Mutating a minibinder against a hymenopteran dehydrogenase/isomerase

The target was a 3-beta hydroxysteroid dehydrogenase/isomerase domain-containing protein from Hymenoptera.

Target sequence: MDRAPGEVVLLTGSNGFLGQHVLKHLLEDDGVSEIRALDKNFHCNNNEAESNYKDEKKKIRPYLCDLTNLESCREAFKGADVVLHCAALVSYDYPPDVVELRKNNVDATENVIKLCVEENVGRLVHCSTTEVTLQSCFKGGIVAVSIFKQESKLEVPENEGRLIFGEYAASKLRAEKIVIRANGTSLQNGKDALLTVALRPTLLYGEGDSHILPEMLKIAKSRGDYLLRVTGPGGKQQMTYVGNAAWAFLRAKDTLLKSPNAIAGLPVTVTDDTLVEDLILFCERVTRSSSNHVTVSSWPIPLGLSYLGAILAELLSDFGLISKFKVPPRSIVAFLGSIILYNRARASIRMNYWPKYTHEQTLAAASKYYGELASRKLQ

Starting binder sequence: MRERREKFEENMRRAEKRFEKQMRVVRKYQKDNPNGEVDIDEIIEEYREEIEEFRRDFEEELED

Backbone model:
């Protein structure tokens, strides 16, 4: 009858892309007794997500509050054992809304840390991104070249201007630095210290994605289900299925409890076994069974020409001659031209992280989701 | 304790197999891009340093 109490987990960004998949794993975790689902936009994104919120097996408590308003969120932190911080503004808009990115990615993270300290929440797992390491190199000029560099040697830029994904990546880098530096901060109770870890998944894909891949599919549809390839030194962009990245959050929360010295205060790269390929070819692959199968060019456009065209497009938008972009043209061209291969040795060895889903499983899930998105009518 | 060591050693062995696969990818890339700046010896040395750190940290944790 009497059991040790389960954990109380606060999940920020619970209604978002990654948050929904983390919530699914939390519901299946026998060590979790209460899930606090915090989001400023408390809507169910699909039937599965709504079912998760109504599961009576665990106590699921919604918290409709905005992390940029610290006091509005305090109640959610009281008595929580760990915070999984997935809330972020994921916006690649060009031109960037620098103020909103700072408020939602940097200031909100500072508030999360402050609330952890004041409410004696001892563990914080932060969602960062490998994009904080995606910088142009001096020799590559435009593109990033990263080939299985060990995590202890994987540097972030001193100059944020070198970040391929611009102000979004800069805001995530600032937030990551704040979280890493907060490790070891004495809690209000004076007895314990805050333990932090920053997870860096590669580009996420899967059910609920509304970012880069869906935007590329919209572009393809507007061009008769067609995408142009770009040449470059790499042409390989490592991605991670969102369900596997979400699983890494559960591994991190348990590791901070059972073996904190293994990962506390560290950034940890998260990948899975998704086949590493050209992002354009990935779009073709996940739409193969769709009526809107995306085809790709036989002839890739030279990287230099593509980048010059991207600069022109951004300039035209800056002068109001064409519309704004949901992804900066230069960022996409640079990313497509990059070779980006990450290892996950730190995650595997230090926090016993191994992907929960195989590439066959993740490809099937992605094909279903992106195939439906590709067939959706443009408005 | 014995179970924790067995799990650690299993993860180290699995990580080694993944590194071997990664090195095959690196060598193929170097063959296809001979003027590329890939330093295989540096990659191997950095991996070995990282593995030694993982093992050192694990042994220290067991002593505590």
């Amino acid at each position: 009858m009497d059991r040790a109490p389960g954990e109380v987990v606060l999940l920020t960004g619970s209604n978002g892309f990654l948050g929904q998949h983390v919530l699914k794993h939390l519901l299946e975790d026998d060590g979790v007794s209460e899930i606090r689902a915090l989001d400023k936009n408390f809507h169910c994104n699909n039937n599965e997500a709504e079912s998760n919120y109504k599961d009576e097996k665990k106590k699921i408590r919604p918290y409709l509050c905005d992390l940029t308003n610290l006091e509005s969120c305090r109640e959610a932190f009281k008595g929580a054992d760990v915070v999984l911080h997935c809330a972020a503004l994921v916006s690649y808009d060009y031109p960037p809304d620098v103020v909103e990115l700072r408020k939602n990615n940097v200031d909100a993270t500072e508030n999360v840390i402050k609330l952890c300290v004041e409410e004696n929440v001892g563990r914080l797992v932060h969602c960062s991104t490998t994009e904080v390491t995606l910088q142009s190199c001096f020799k590559g000029g435009i593109v990033a070249v990263s080939i299985f560099k060990q995590e202890s040697k994987l540097e972030v830029p001193e100059n944020e201007g070198r970040l391929i994904f611009g102000e979004y990546a800069a805001s995530k880098l600032r937030a990551e630095k704040i979280v890493i530096r907060a490790n070891g901060t004495s809690l209000q109770n004076g007895k314990d210290a805050l333990l932090t870890v920053a997870l860096r998944p590669t580009l996420l894909y899967g059910e609920g994605d509304s970012h880069i891949l869906p935007e590329m599919l919209k572009i393809a549809k507007s061009r008769g289900d067609y995408l142009l390839r770009v040449t470059g030194p790499g042409g390989k962009q490592q991605m991670t299925y969102v369900g596997n990245a979400a699983w890494a959050f559960l591994r991190a929360k348990d590791t901070l409890l059972k073996s904190p010295n293994a990962i506390a205060g560290l950034p940890v790269t998260v990948t899975d076994d998704t086949l590493v390929e050209d992002l354009i070819l990935f779009c073709e692959r996940v739409t193969r069974s769709s009526s809107n199968h995306v085809t790709v060019s036989s002839w890739p456009i030279p990287l230099g020409l593509s980048y010059l065209g991207a600069i022109l497009a951004e300039l035209l938008s800056d002068f109001g001659l064409i519309s704004k972009f949901k992804v900066p043209p230069r960022s996409i061209v640079a990313f497509l031209g990059s070779i980006i291969l990450y290892n996950r040795a730190r995650a595997s060895i230090r926090m016993n992280y191994w992907p929960k889903y195989t590439h066959e499983q993740t490809l099937a899930a992605a094909s279903k989701y992106y195939g439906e998105l590709a067939s959706r009518k443009l408005q | 304790m014995r179970e924790r060591r067995e799990k650690f050693e299993e993860n180290m062995r699995r990580a080694e197999k993944r590194f071997e696969k990664q090195m095959r990818v690196v060598r193929k890339y170097q063959k296809d891009n001979p003027n590329g700046e890939v330093d295989i010896d540096e990659i191997i040395e950095e991996y070995r340093e990282e593995i030694e750190e993982f093992r050192r940290d694990f042994e220290e944790e067991l002593e505590d």

All structures and binding changes described here were predicted by computer, and none was observed in an experiment.

The first design carried R18->Y + F54->M. R18, on the binder's first helix, had formed a salt bridge with target D273 while lying against the like-charged target R344. F54, on the second helix, had rested on target A345, R346, I349 and R350. Predicted binding was about unchanged, and the starting sequence remained the working design. Y18 still lay against R344, and M54 kept the phenylalanine's partners. Giving up the salt bridge may have been offset by relief from the neighbouring positive charge, though the paired mutations could also have masked each other.

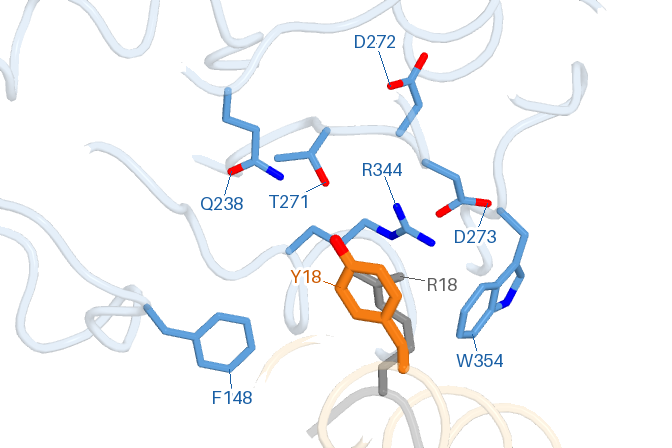
R18->Y near target F148, D273, R344 and W354, with the old side chain in gray, the new one in orange and target residues in blue. The close-ups each come from a single predicted structure, whose polar contacts are dashed; the text goes by what most predictions agree on, which may be fewer bonds.

Next came N11->L + Y47->F. Binder N11 had hydrogen-bonded to target N352 and W354, and binder Y47 had leaned on target Q150. This design was far less likely to bind, by the model, and was dropped. L11 touched target I349, N352 and W354, but a leucine side chain cannot make hydrogen bonds. F47 lost Q150 and only grazed target A345. Both mutations removed polar groups from partly polar surroundings, a plausible cost that could not be assigned to either alone.

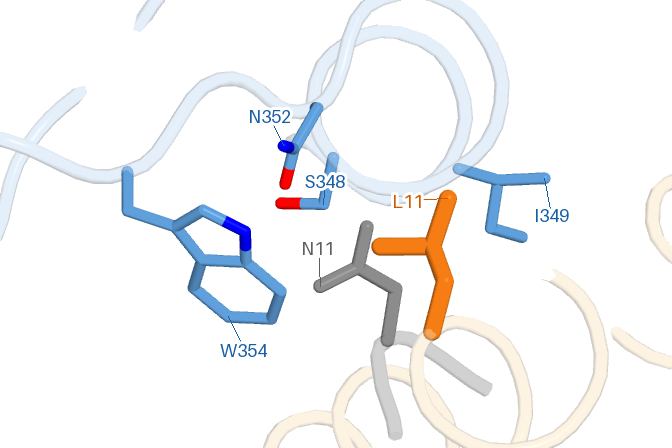
N11->L beside target S348, I349, N352 and W354.

E42->I + D57->E altered the second helix, where E42 had brushed target K149 and D57 had formed a salt bridge with target R350. The pair was predicted to bind worse and was not kept. E57 preserved the bridge, while I42 found no lasting partner. Salt bridges from binder E46 to target K149 and from binder E50 to target R346 also disappeared. Removing an acid near the target's lysines, or lengthening another, may have unsettled this charged network.

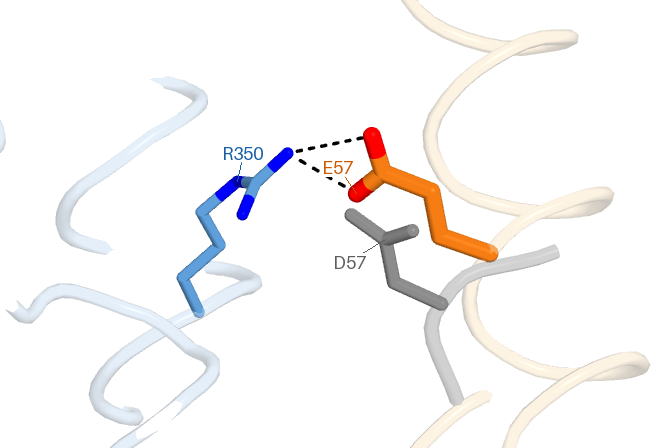
D57->E next to target R350.

Y47->Q, made alone, replaced the binder ring that lay on target Q150. The model rated this design less likely to bind, so the tyrosine stayed. Q47 did form a hydrogen bond with Q150, but that apparently failed to repay the loss of a broad aromatic surface. Since the phenylalanine tried earlier had also lost ground, albeit in a pair, both ring and hydroxyl may have mattered.

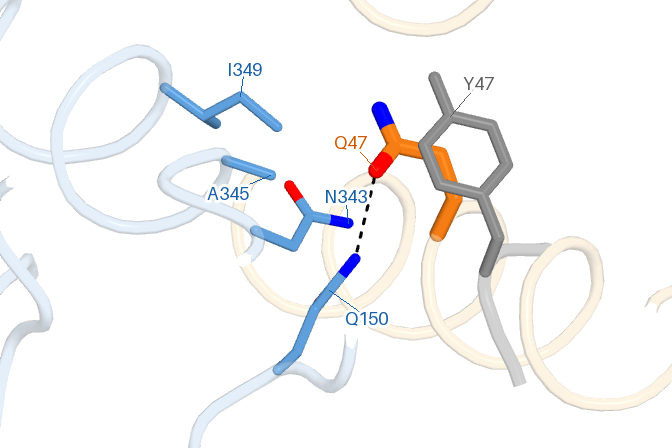
Y47->Q among target Q150, N343, A345 and I349.

Y29->S + E50->D shortened a side chain on each helix. Y29 had covered target I147 and I339. E50 had touched target Q150, hydrogen-bonded to S152 and paired with R346, while sitting close to the like-charged E151. Predicted binding worsened, and both mutations were discarded. S29 made only glancing contact with target K236 and I339. D50 hydrogen-bonded to target Q150 and N343 and paired with K153 instead of R346. Uncovering the isoleucines was a likely cost, although the shorter acid could have contributed.

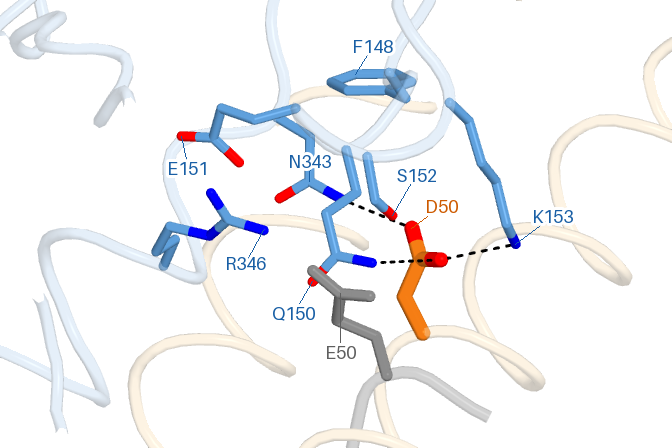
E50->D with target Q150, S152, K153, N343 and R346.

E53->Y put an aromatic ring where the binder's glutamate had only skimmed target R350. The result was a design predicted to bind far worse, and it was set aside. Y53 settled against target I349 and N352, but the binder shifted, and its N11 lost the hydrogen bonds to target N352 and W354. The ring seemed to win its contacts by displacing an arrangement that had been worth more.

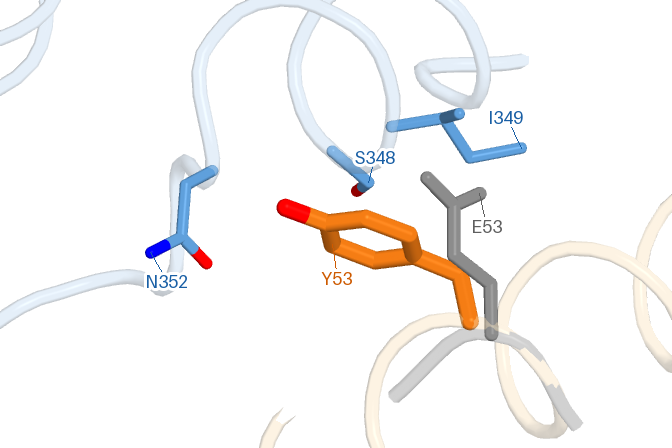
E53->Y near target S348, I349 and N352, with the old binder laid onto the new pose.

V26->Y enlarged a first-helix residue that had sat against target F148. By the model, binding became far less likely, and the valine was retained. Y26 held no stable contact with the target. The binder moved, its Y29 left target I147, and its N11 again lost its hydrogen bonds. The space beside F148 probably suited a small hydrophobic side chain and could not take a tyrosine.

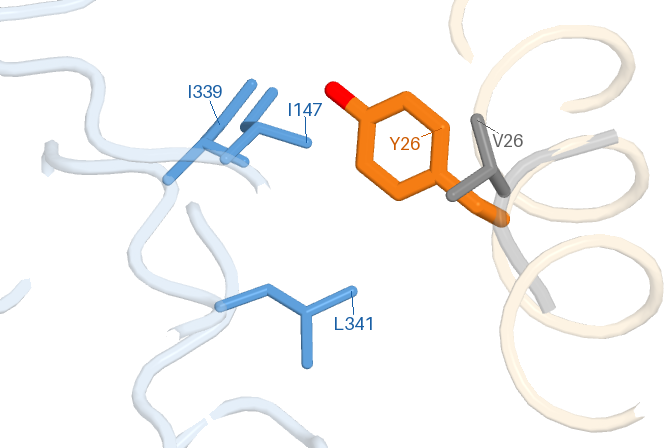
V26->Y near target I147, I339 and L341, with the old binder laid onto the new pose.

E53->K reversed the charge of the binder residue at the fringe of target R350. This design was predicted to bind worse and went no further. K53 placed a positive charge near the arginine, and the hydrogen bond from binder E61 to target S259 was lost. Repulsion was the likely explanation. With tyrosine also disfavoured, the acid seemed to suit this spot despite its light contact.

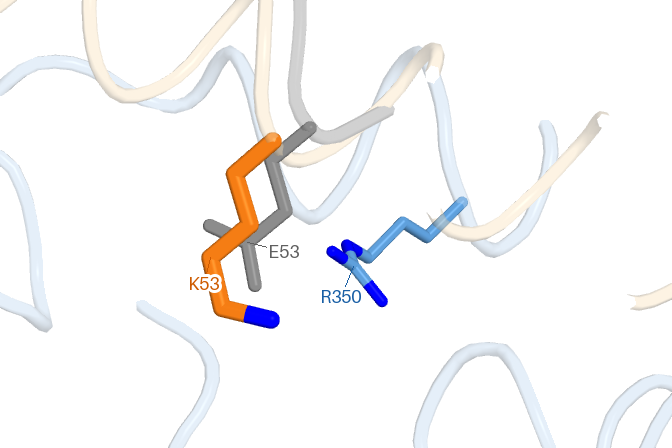
E53->K beside target R350.

R18->W replaced the binder arginine that paired with target D273 and lay close to target R344. The model judged the design more likely to bind, and it became the working design. W18 spread across target R344, A345 and W354. Nearby, binder A15 gained contact with W354, and binder N11 exchanged its hydrogen bond to N352 for bonds to the backbone of target S348 and I349. Tyrosine had also removed the charge clash, with no net gain in its paired design, so the advantage probably came from the wider reach of the indole ring.

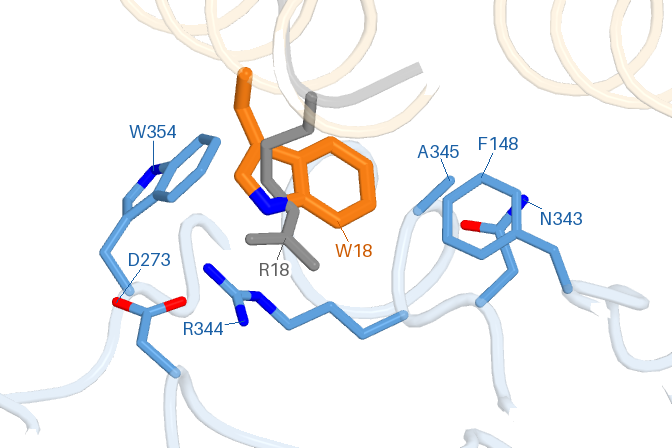
R18->W among target F148, D273, R344, A345 and W354.

E46->Q was then made on the W18 background, where binder E46 had hydrogen-bonded to the backbone of target Q150 and to S152, and had lain against Q150 and K153. Binding was predicted to be worse, so the working design kept its glutamate. Q46 touched only Q150, and binder N11 lost its new backbone bonds. Glutamine is about the same size, which suggested that the charged carboxylate, a strong hydrogen-bond acceptor, was what this lysine-bearing stretch of the target favoured.

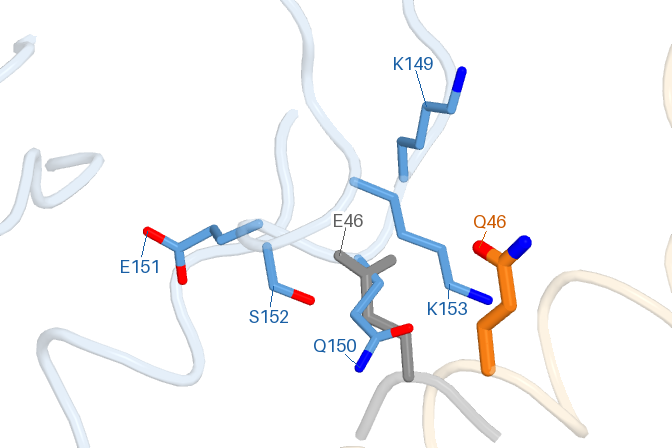
E46->Q beside target K149, Q150, S152 and K153.

I43->V + E50->P changed the second helix. I43 had touched target F148. E50, in the working design, had hydrogen-bonded to target Q150, rested on I349 and formed salt bridges with R346 and R350. The design was far less likely to bind, by the model, and was abandoned. V43 still reached F148, whereas P50 kept only a contact with Q150. Proline was the likelier culprit, because it both removed a long polar side chain and broke the backbone hydrogen bonding in the middle of a helix, but it was not tested alone.

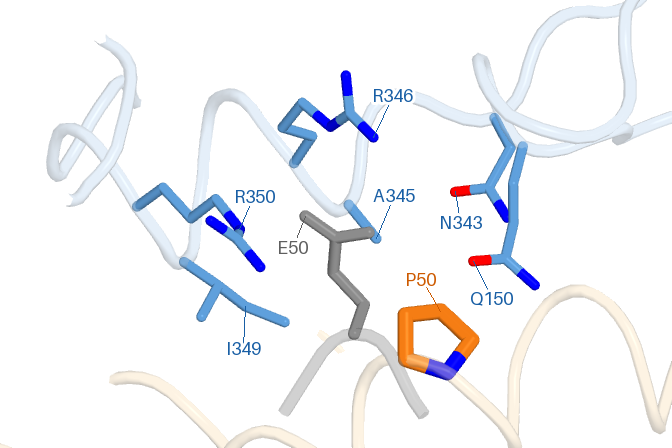
E50->P facing target Q150, R346, I349 and R350.

K7->L + A15->T lay on the first helix. K7 had had no regular partner on the target, and A15 had touched target W354. Together they were predicted to bind better, and both joined W18 in the working design. L7 likewise stayed clear of the target, while T15 touched target I349 as well as W354. Binder N11 lost its bond to the I349 backbone. Threonine's branched side chain may have filled a small gap, though leucine could have helped indirectly, and the two effects were never separated.

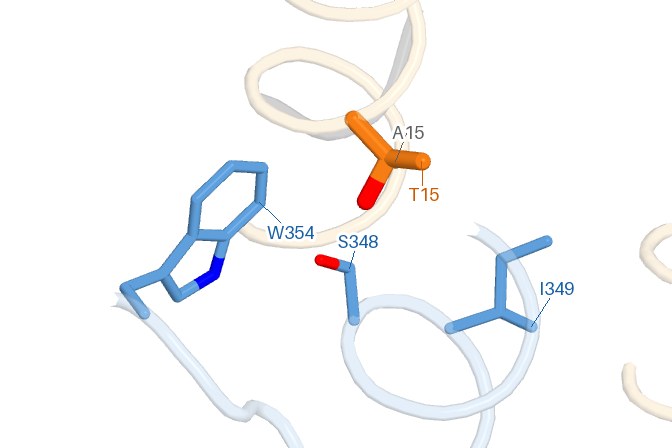
A15->T with target S348, I349 and W354.

In N33->R + E50->Q, the binder's loop residue N33 had made no lasting target contact, while E50 had bonded to target Q150 and paired with R346 and R350. The likelihood of binding, by the model, hardly moved, and the working design stood. R33 hydrogen-bonded to the backbone of target G234. Q50 lost the salt bridges but hydrogen-bonded to target Q150 and N343. Either the new loop contact compensated, or position 50 needed length and polarity more than charge. Both readings fitted the earlier aspartate and proline designs.

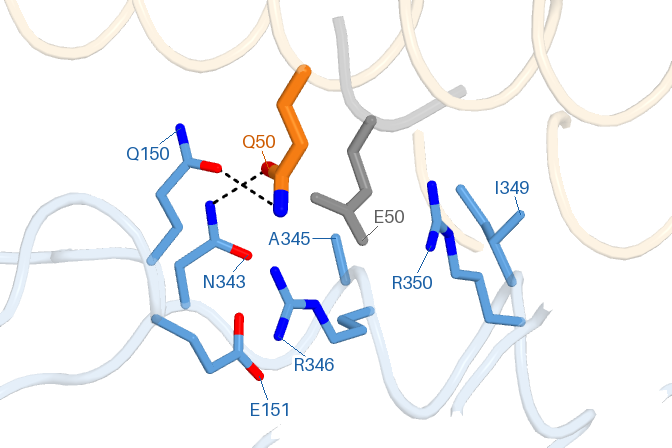
E50->Q among target Q150, N343, R346, I349 and R350.

E46->Q + E61->T neutralized two binder acids. E46 had bonded to the backbone of target Q150 and lain against K153, while E61 had by now only faint contact with target K258 and S259. The model predicted worse binding, and neither mutation was adopted. The binder shifted, Q46 merely grazed target K149, Q150 and K153, and T61 lost touch with the target. This agreed with the result for E46->Q alone, though a further cost from T61 remained possible.

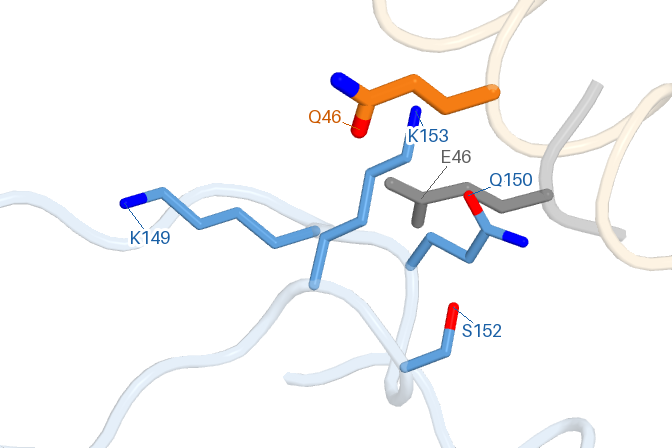
E46->Q near target K149, Q150, S152 and K153.

Y29->F + D64->Q changed the binder ring lying over target I147 and I339, along with the terminal residue, which had no settled target contact. Predicted binding stayed about the same, leaving the working design in place. F29 kept both isoleucines and also reached target K236 and L341, while Q64 remained free. Taken with the serine design, this suggested that the ring mattered at position 29 and the hydroxyl was dispensable.

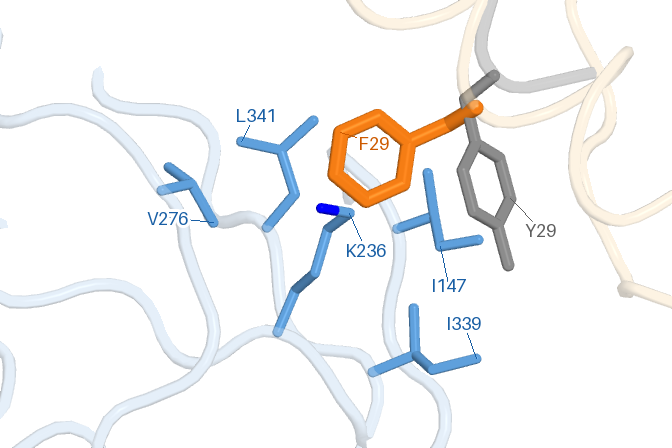
Y29->F against target I147, K236, I339 and L341.

The best design overall carried K7->L + A15->T + R18->W. It was predicted to bind better than the starting sequence, and the model was confident of its interface.

Final binder sequence: MRERRELFEENMRRTEKWFEKQMRVVRKYQKDNPNGEVDIDEIIEEYREEIEEFRRDFEEELED

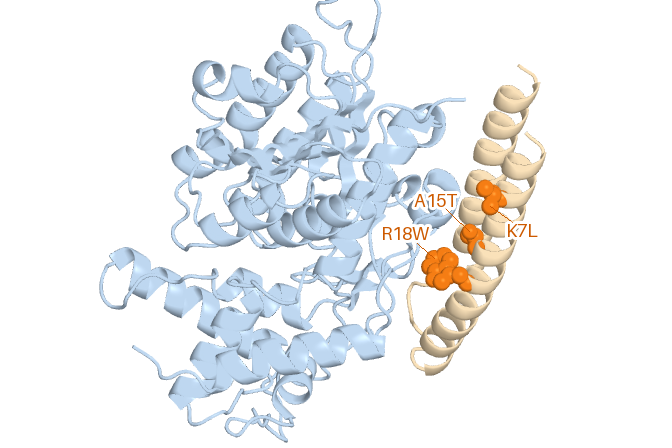
The final complex, with the target in pale blue, the binder in pale orange and the side chains that differ from the start as orange spheres.

Against this target, the predictions favoured a first helix that covered nonpolar surface with side chains of well-matched size. That meant tryptophan at binder position 18 against target F148, R344, A345 and W354, a small residue at 26 beside F148, and an aromatic ring at 29 over I147 and I339. Less certainly, they favoured a hydrogen-bonding asparagine at 11 near target S348 and W354, and threonine at 15, which was tested only with leucine at 7.

On the second helix, they favoured tyrosine at 47 and a hydrophobic residue at 54, both near target I349. The surrounding positions suited polar side chains: glutamate at 46 by target Q150 and K153, a long polar residue at 50, and an acid at 53 facing target R350. The changes to avoid were bulky rings at 26 or 53, positive charge near R350, loss of the charge at 46 and, probably, proline within the helix.